Q: The target is the Ricin B lectin domain-containing protein from an unclassified Streptomyces (possibly just one domain of it), with this sequence: MRFRAVLSVAASAAAALAFATPANAEGGAFLIRDARSGRCLTVEHGREGALGECSPAAAWRVIRRGGDEFQIAEVRGEDRCLRLAPVPIFPPFTDVARCGEGRDLWQIRRAHEGFVITSAHTDLNLTPRGDRVVAEPGSPAEWHLQPVD
The starting binder, a minibinder of 92 residues, is: GITVRFSEEEVEKNENYTQEELKEAAIEIAFKGLYLVLNPDKSEEDYEALEKTREELIKFFNEKGISDEQIKAITKFLLSVIEDLLEKKKKQ
Structures and outcomes alike are computed, not measured: each mutation's effect is inferred from how favorably a structure prediction model rates the interface. How would binding to the target shift if the binder took on L to I at position 57 and L to P at position 78?

A: It would probably weaken, so the starting design remains the current lead. In that design, the binder's L57, on helix 4, rests against the target's F90, and L78, on helix 5, covers the target's P88. With both mutations the model settles on no reliable pose, so the new contacts can't be read. Proline tends to disrupt helices, which may be part of the trouble, but the two changes aren't separated.

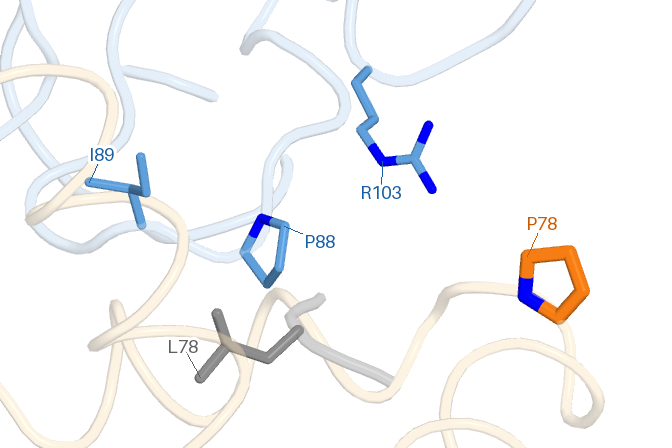
L to P at position 78, old side chain gray, new one orange, with the target's P88, I89 and R103 in blue. Each close-up shows one of several predicted models, with close polar atoms joined by dashes; the discussion ignores those that don't recur across predictions.

Q: Would the variant with F to M at position 60 and V to I at position 81 hurt the binder's grip on the target?

A: Yes, it is predicted to weaken binding, and the current lead stays. F60, on helix 4, lies against the target's F90 and P137; V81, on helix 5, touches P86, V87 and P88. No dependable pose emerges for the variant. Isoleucine is bulkier than valine and may crowd the proline-rich loop, though the fault could equally lie with losing the aromatic ring at position 60.

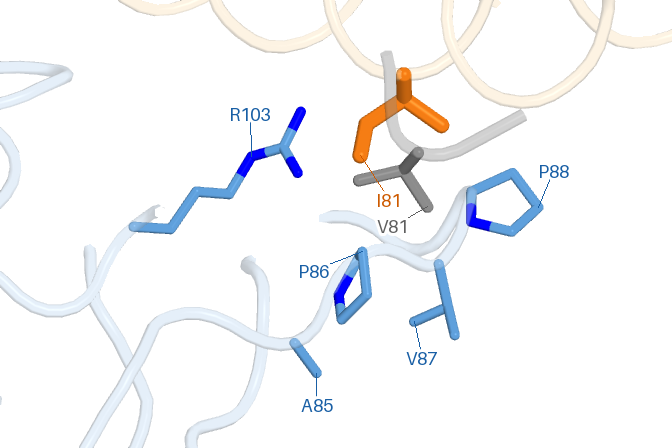
V to I at position 81, with the target's A85, P86, V87, P88 and R103.

Q: Tag the variant with I to L at position 66 with one of: better, worse, tie.

A: Worse, by prediction. The current lead is unchanged. I66 sits in a loop of the binder and has no lasting contact with the target, and the variant's pose is too uncertain to show what leucine does. The two side chains are alike in size and greasiness, so the contacts leave this result unexplained.

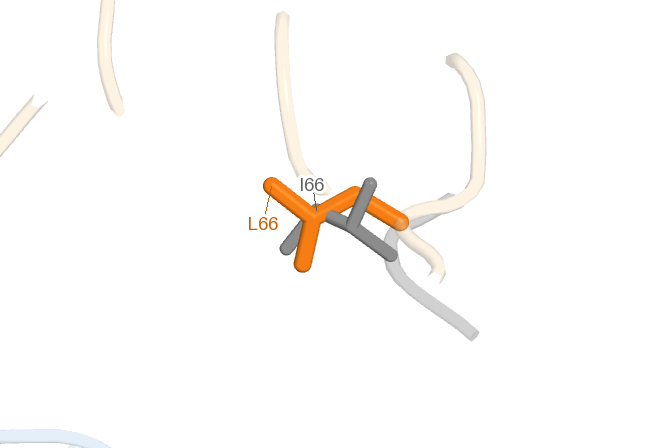
I to L at position 66, where no target residue is close enough to be drawn.

Q: How would binding shift if the binder took on I to V at position 74?

A: It would probably strengthen, and this candidate becomes the current lead. On helix 5, I74 leans on the target's F90. V74 keeps that contact and adds L124, while the pose shifts and the binder's T53 gains a hydrogen bond to the backbone of F90. The smaller valine may let the surfaces settle closer together.

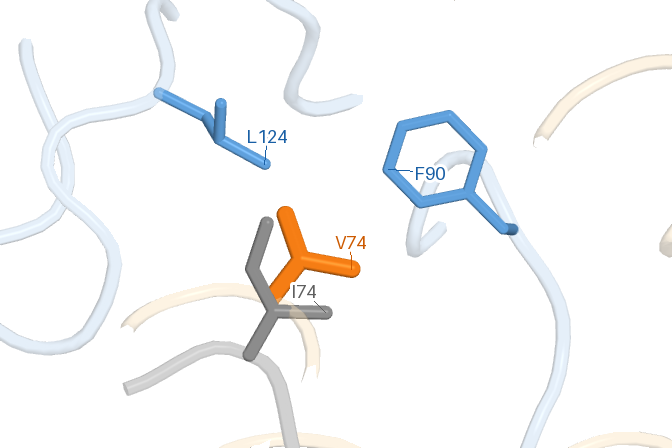
I to V at position 74, with the target's F90 and L124.

Q: Would I to L at position 66, now placed on the lead with V74, hurt the binder's grip?

A: Yes, it is expected to weaken binding by a large margin, and the current lead stays. The loop residue I66 still has no steady target contact of its own, and the model again gives no trustworthy pose. The contacts don't say why so mild a swap costs so much; a role in the binder's own fold is possible but not shown.

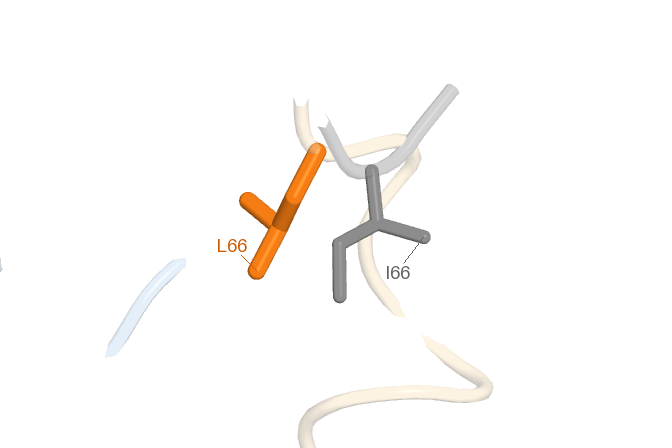
I to L at position 66 on the lead with V74, with no target residue near enough to be drawn.

Q: Tag the variant with E to Y at position 56 and L to F at position 85: better, worse or tie?

A: Worse, by prediction, so the current lead holds. On helix 4, E56 forms a salt bridge with the target's R129 and also touches F90 and P91. Y56 keeps those two neighbors and gains a hydrogen bond to E136, but tyrosine has no negative charge to offer R129. On helix 5, L85 rests on P88, and F85 loses that contact. The pose shifts too, with contacts both gained and lost elsewhere, so neither mutation can be blamed alone.

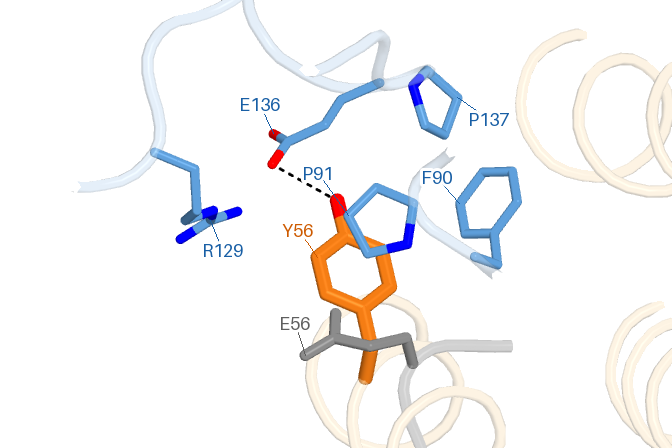
E to Y at position 56, with the target's F90, P91, R129, E136 and P137.

Q: How would binding shift if the binder took on L to M at position 50 and F to Q at position 60?

A: It would probably strengthen greatly, and this candidate becomes the current lead. Position 50, in a loop, has no steady target contact before or after. F60 gives up F90 and P137, and Q60 touches nothing on the target. Yet the pose shifts: the binder's T3 and R5 now meet I89, and V4 pairs backbone to backbone with F90, while T53 loses its contacts. Polar glutamine may simply be at ease where the side chain no longer meets the target, but the pair's shares can't be split.

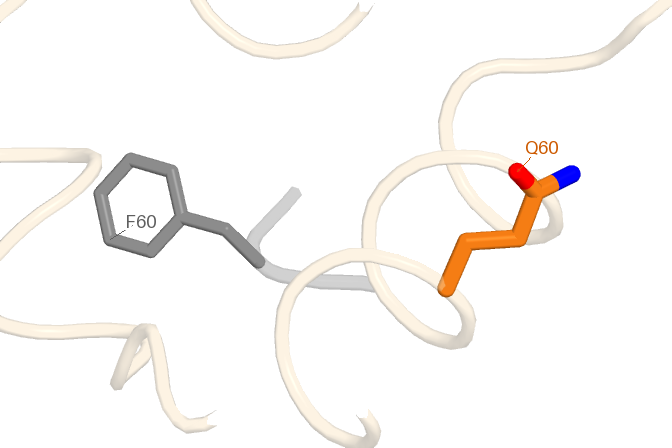
F to Q at position 60, with no target residue close enough to be drawn.

Q: Would the variant with D to Y at position 84 hurt the binder's grip on the target?

A: Yes, it is predicted to weaken binding severely, and the current lead stays. D84, on helix 5, makes a salt bridge with the target's R103. Y84 still touches R103 and adds P86, but it carries no negative charge. As this is a single mutation, the drop belongs to it, and the lost charge pairing is the likeliest reason.

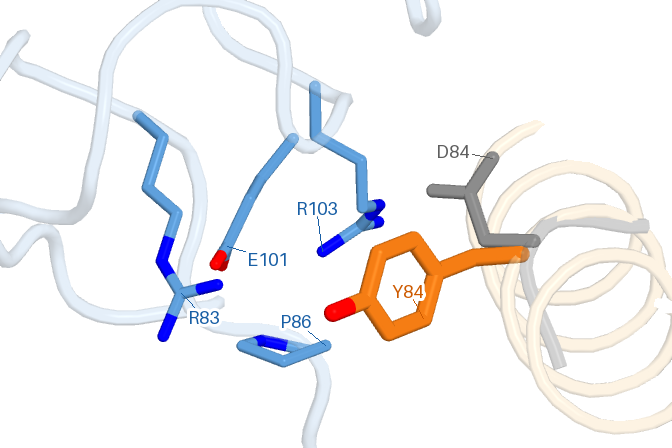
D to Y at position 84, with the target's R83, P86, E101 and R103.

Q: Tag the variant with R to N at position 5 and V to S at position 81: better, worse or tie?

A: Better, by prediction, and it becomes the current lead. In the binder's first loop, N5 still rests on the target's I89, as R5 did. On helix 5, S81 still touches P86, V87 and P88. The visible gain is elsewhere: the backbone of I2 now hydrogen-bonds to R129. Serine's smaller size may suit the tight proline-rich loop, but the two mutations come together and can't be credited separately.

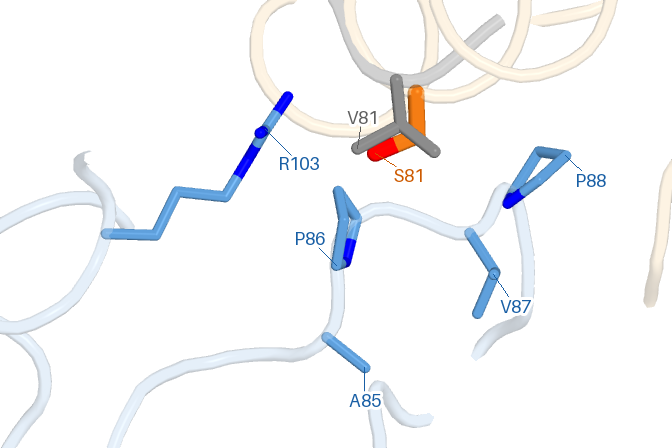
V to S at position 81, with the target's A85, P86, V87, P88 and R103.

Q: How would binding shift if the binder took on A to S at position 73 and F to W at position 77?

A: It would probably weaken a great deal, so the current lead stays. Both residues are on helix 5. A73 only grazes the target's H121 and T122, while S73 sits firmly against T122. F77 touches L84, P92, R103 and T122, and W77 keeps all four and adds I89. The one listed loss is I2's hydrogen bond to R129. The larger tryptophan may strain a well-filled site, but the contacts alone don't account for so large a drop.

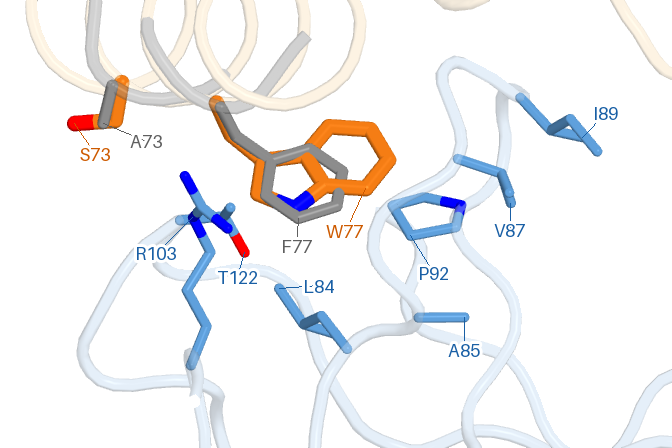
F to W at position 77 and A to S at position 73, with the target's L84, A85, V87, I89, P92, R103 and T122.

Q: Would the variant with V to F at position 74 and S to V at position 81 hurt the binder's grip?

A: Yes, much weaker binding is predicted, and the current lead stays. F74 keeps F90 but loses L124. V81 no longer reaches P86, V87 and P88, and only skims R103. The first loop suffers as well: the hydrogen bonds from I2 and V4 vanish, as does N5's contact with I89. Both new side chains are bulkier than the old, which may push the helix away, but the mutations aren't separated.

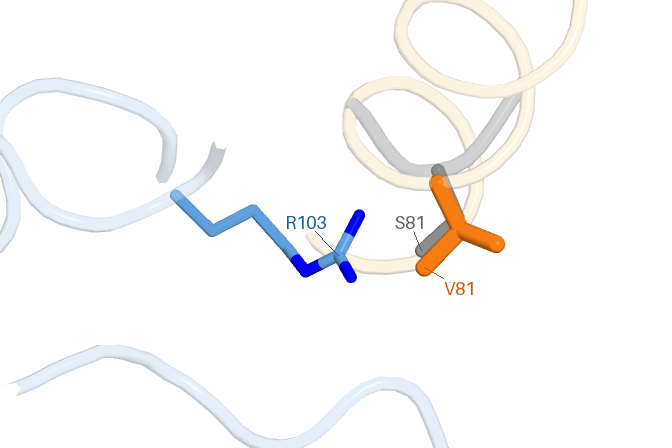
S to V at position 81, with the target's R103.

Q: Tag the variant with A to L at position 49: better, worse or tie?

A: Worse, and by a wide margin, by prediction. The current lead is unchanged. A49, on helix 3, has no steady contact with the target, and the variant yields no reliable pose. Leucine is much larger than alanine and might disturb the binder itself, but no contact confirms that.

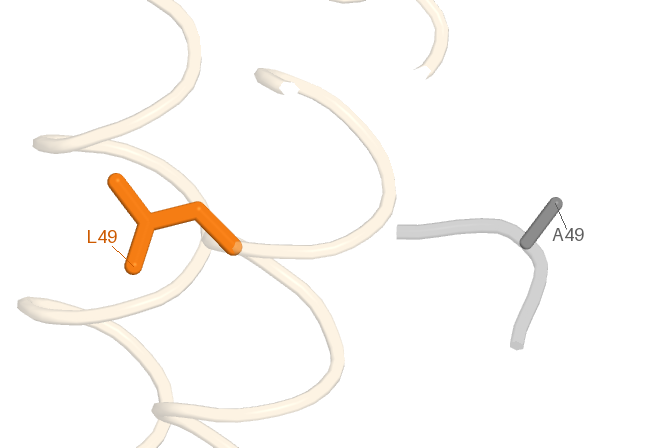
A to L at position 49, with no target residue close enough to be drawn.

Q: How would binding shift if the binder took on L to T at position 38 and Q to F at position 70?

A: It would probably weaken sharply, leaving the current lead in place. L38, on helix 2, has only a marginal contact with the target's P137. Q70, on helix 5, uses its side chain to hydrogen-bond to the backbone of D123. Phenylalanine's side chain can't form that bond, a plausible part of the loss, though the pose is unreliable and threonine arrives at the same time.

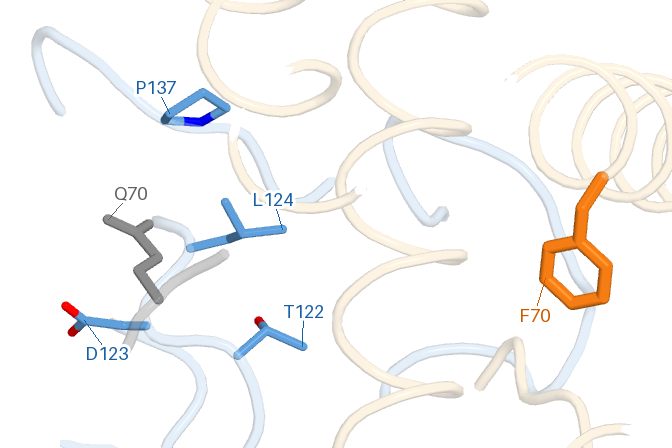
Q to F at position 70, with the target's T122, D123, L124 and P137.

Q: Would the variant with V to M at position 4 and G to Y at position 33 hurt the binder's grip?

A: Yes, it is expected to weaken binding strongly, and the current lead stays. V4, in the first loop, pairs backbone to backbone with the target's F90, and G33, on helix 2, lies at the edge of that same residue. No trustworthy pose results. Tyrosine is far bulkier than glycine and may crowd F90, but methionine's share is unknown.

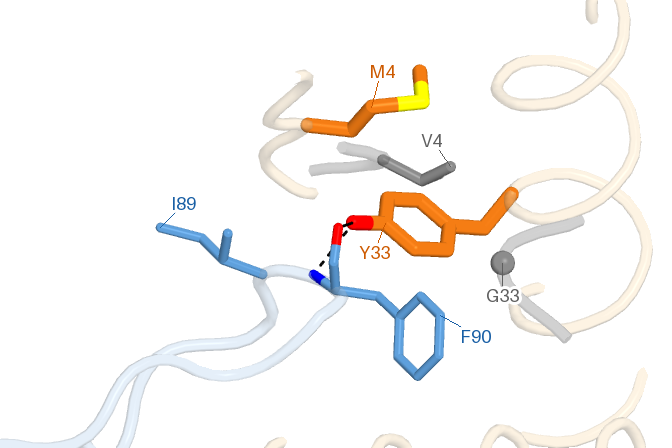
V to M at position 4 and G to Y at position 33, with the target's I89 and F90.

Q: Tag the variant with L to A at position 78 and L to F at position 85: better, worse or tie?

A: Far worse, by prediction, so the current lead stands. Both leucines are on helix 5 and rest on the target's P88. Alanine offers less greasy surface and phenylalanine more bulk, so either could spoil the fit. The model gives no reliable pose to tell them apart.

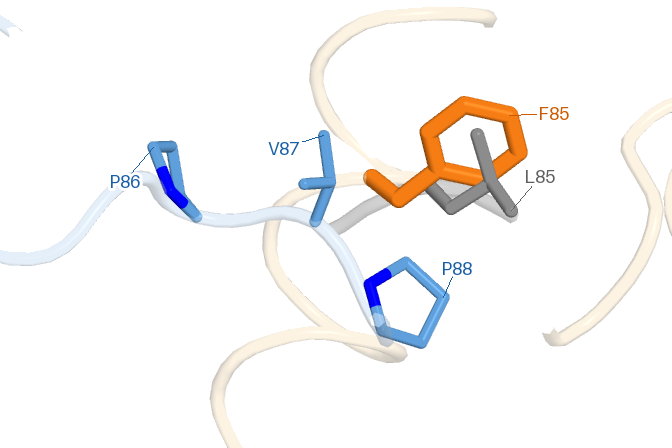
L to F at position 85, with the target's P86, V87 and P88.

Q: Which design is the overall best?

A: The one carrying V74, M50, Q60, N5 and S81, predicted to bind far better than the start. Its sequence is: GITVNFSEEEVEKNENYTQEELKEAAIEIAFKGLYLVLNPDKSEEDYEAMEKTREELIKQFNEKGISDEQIKAVTKFLLSSIEDLLEKKKKQ

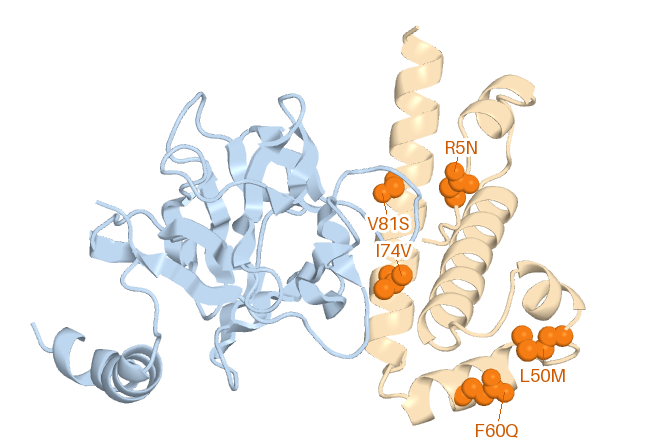
The whole final complex, target pale blue and binder pale orange, with the side chains that differ from the start as orange spheres.

Q: What does this target want from a binder?

A: The predictions favor a helix laid along the target's proline-rich loop, with a binder loop beside it. On helix 5, L78 and L85 cover P88, and every replacement tried there scores worse, though always in a pair. Position 81 seems to want a small side chain, serine over valine or isoleucine, and position 74 favors valine over isoleucine, with phenylalanine doing badly in a pair. F77 fills a site among L84, P92, R103 and T122, where tryptophan brings no predicted benefit.

Charge matters at position 84: aspartate faces R103, and losing it alone is costly. Q70 is best kept polar for D123's backbone, on less certain evidence. In the first loop, the backbones of I2 and V4 reach R129 and F90, while N5 rests on I89.

What to avoid is extra bulk on helix 5, and casual changes away from the contacts: I66 and A49 each tolerate leucine poorly, for reasons the contacts don't reveal. Position 60 needs no greasy contact, since glutamine there belongs to a much improved pair.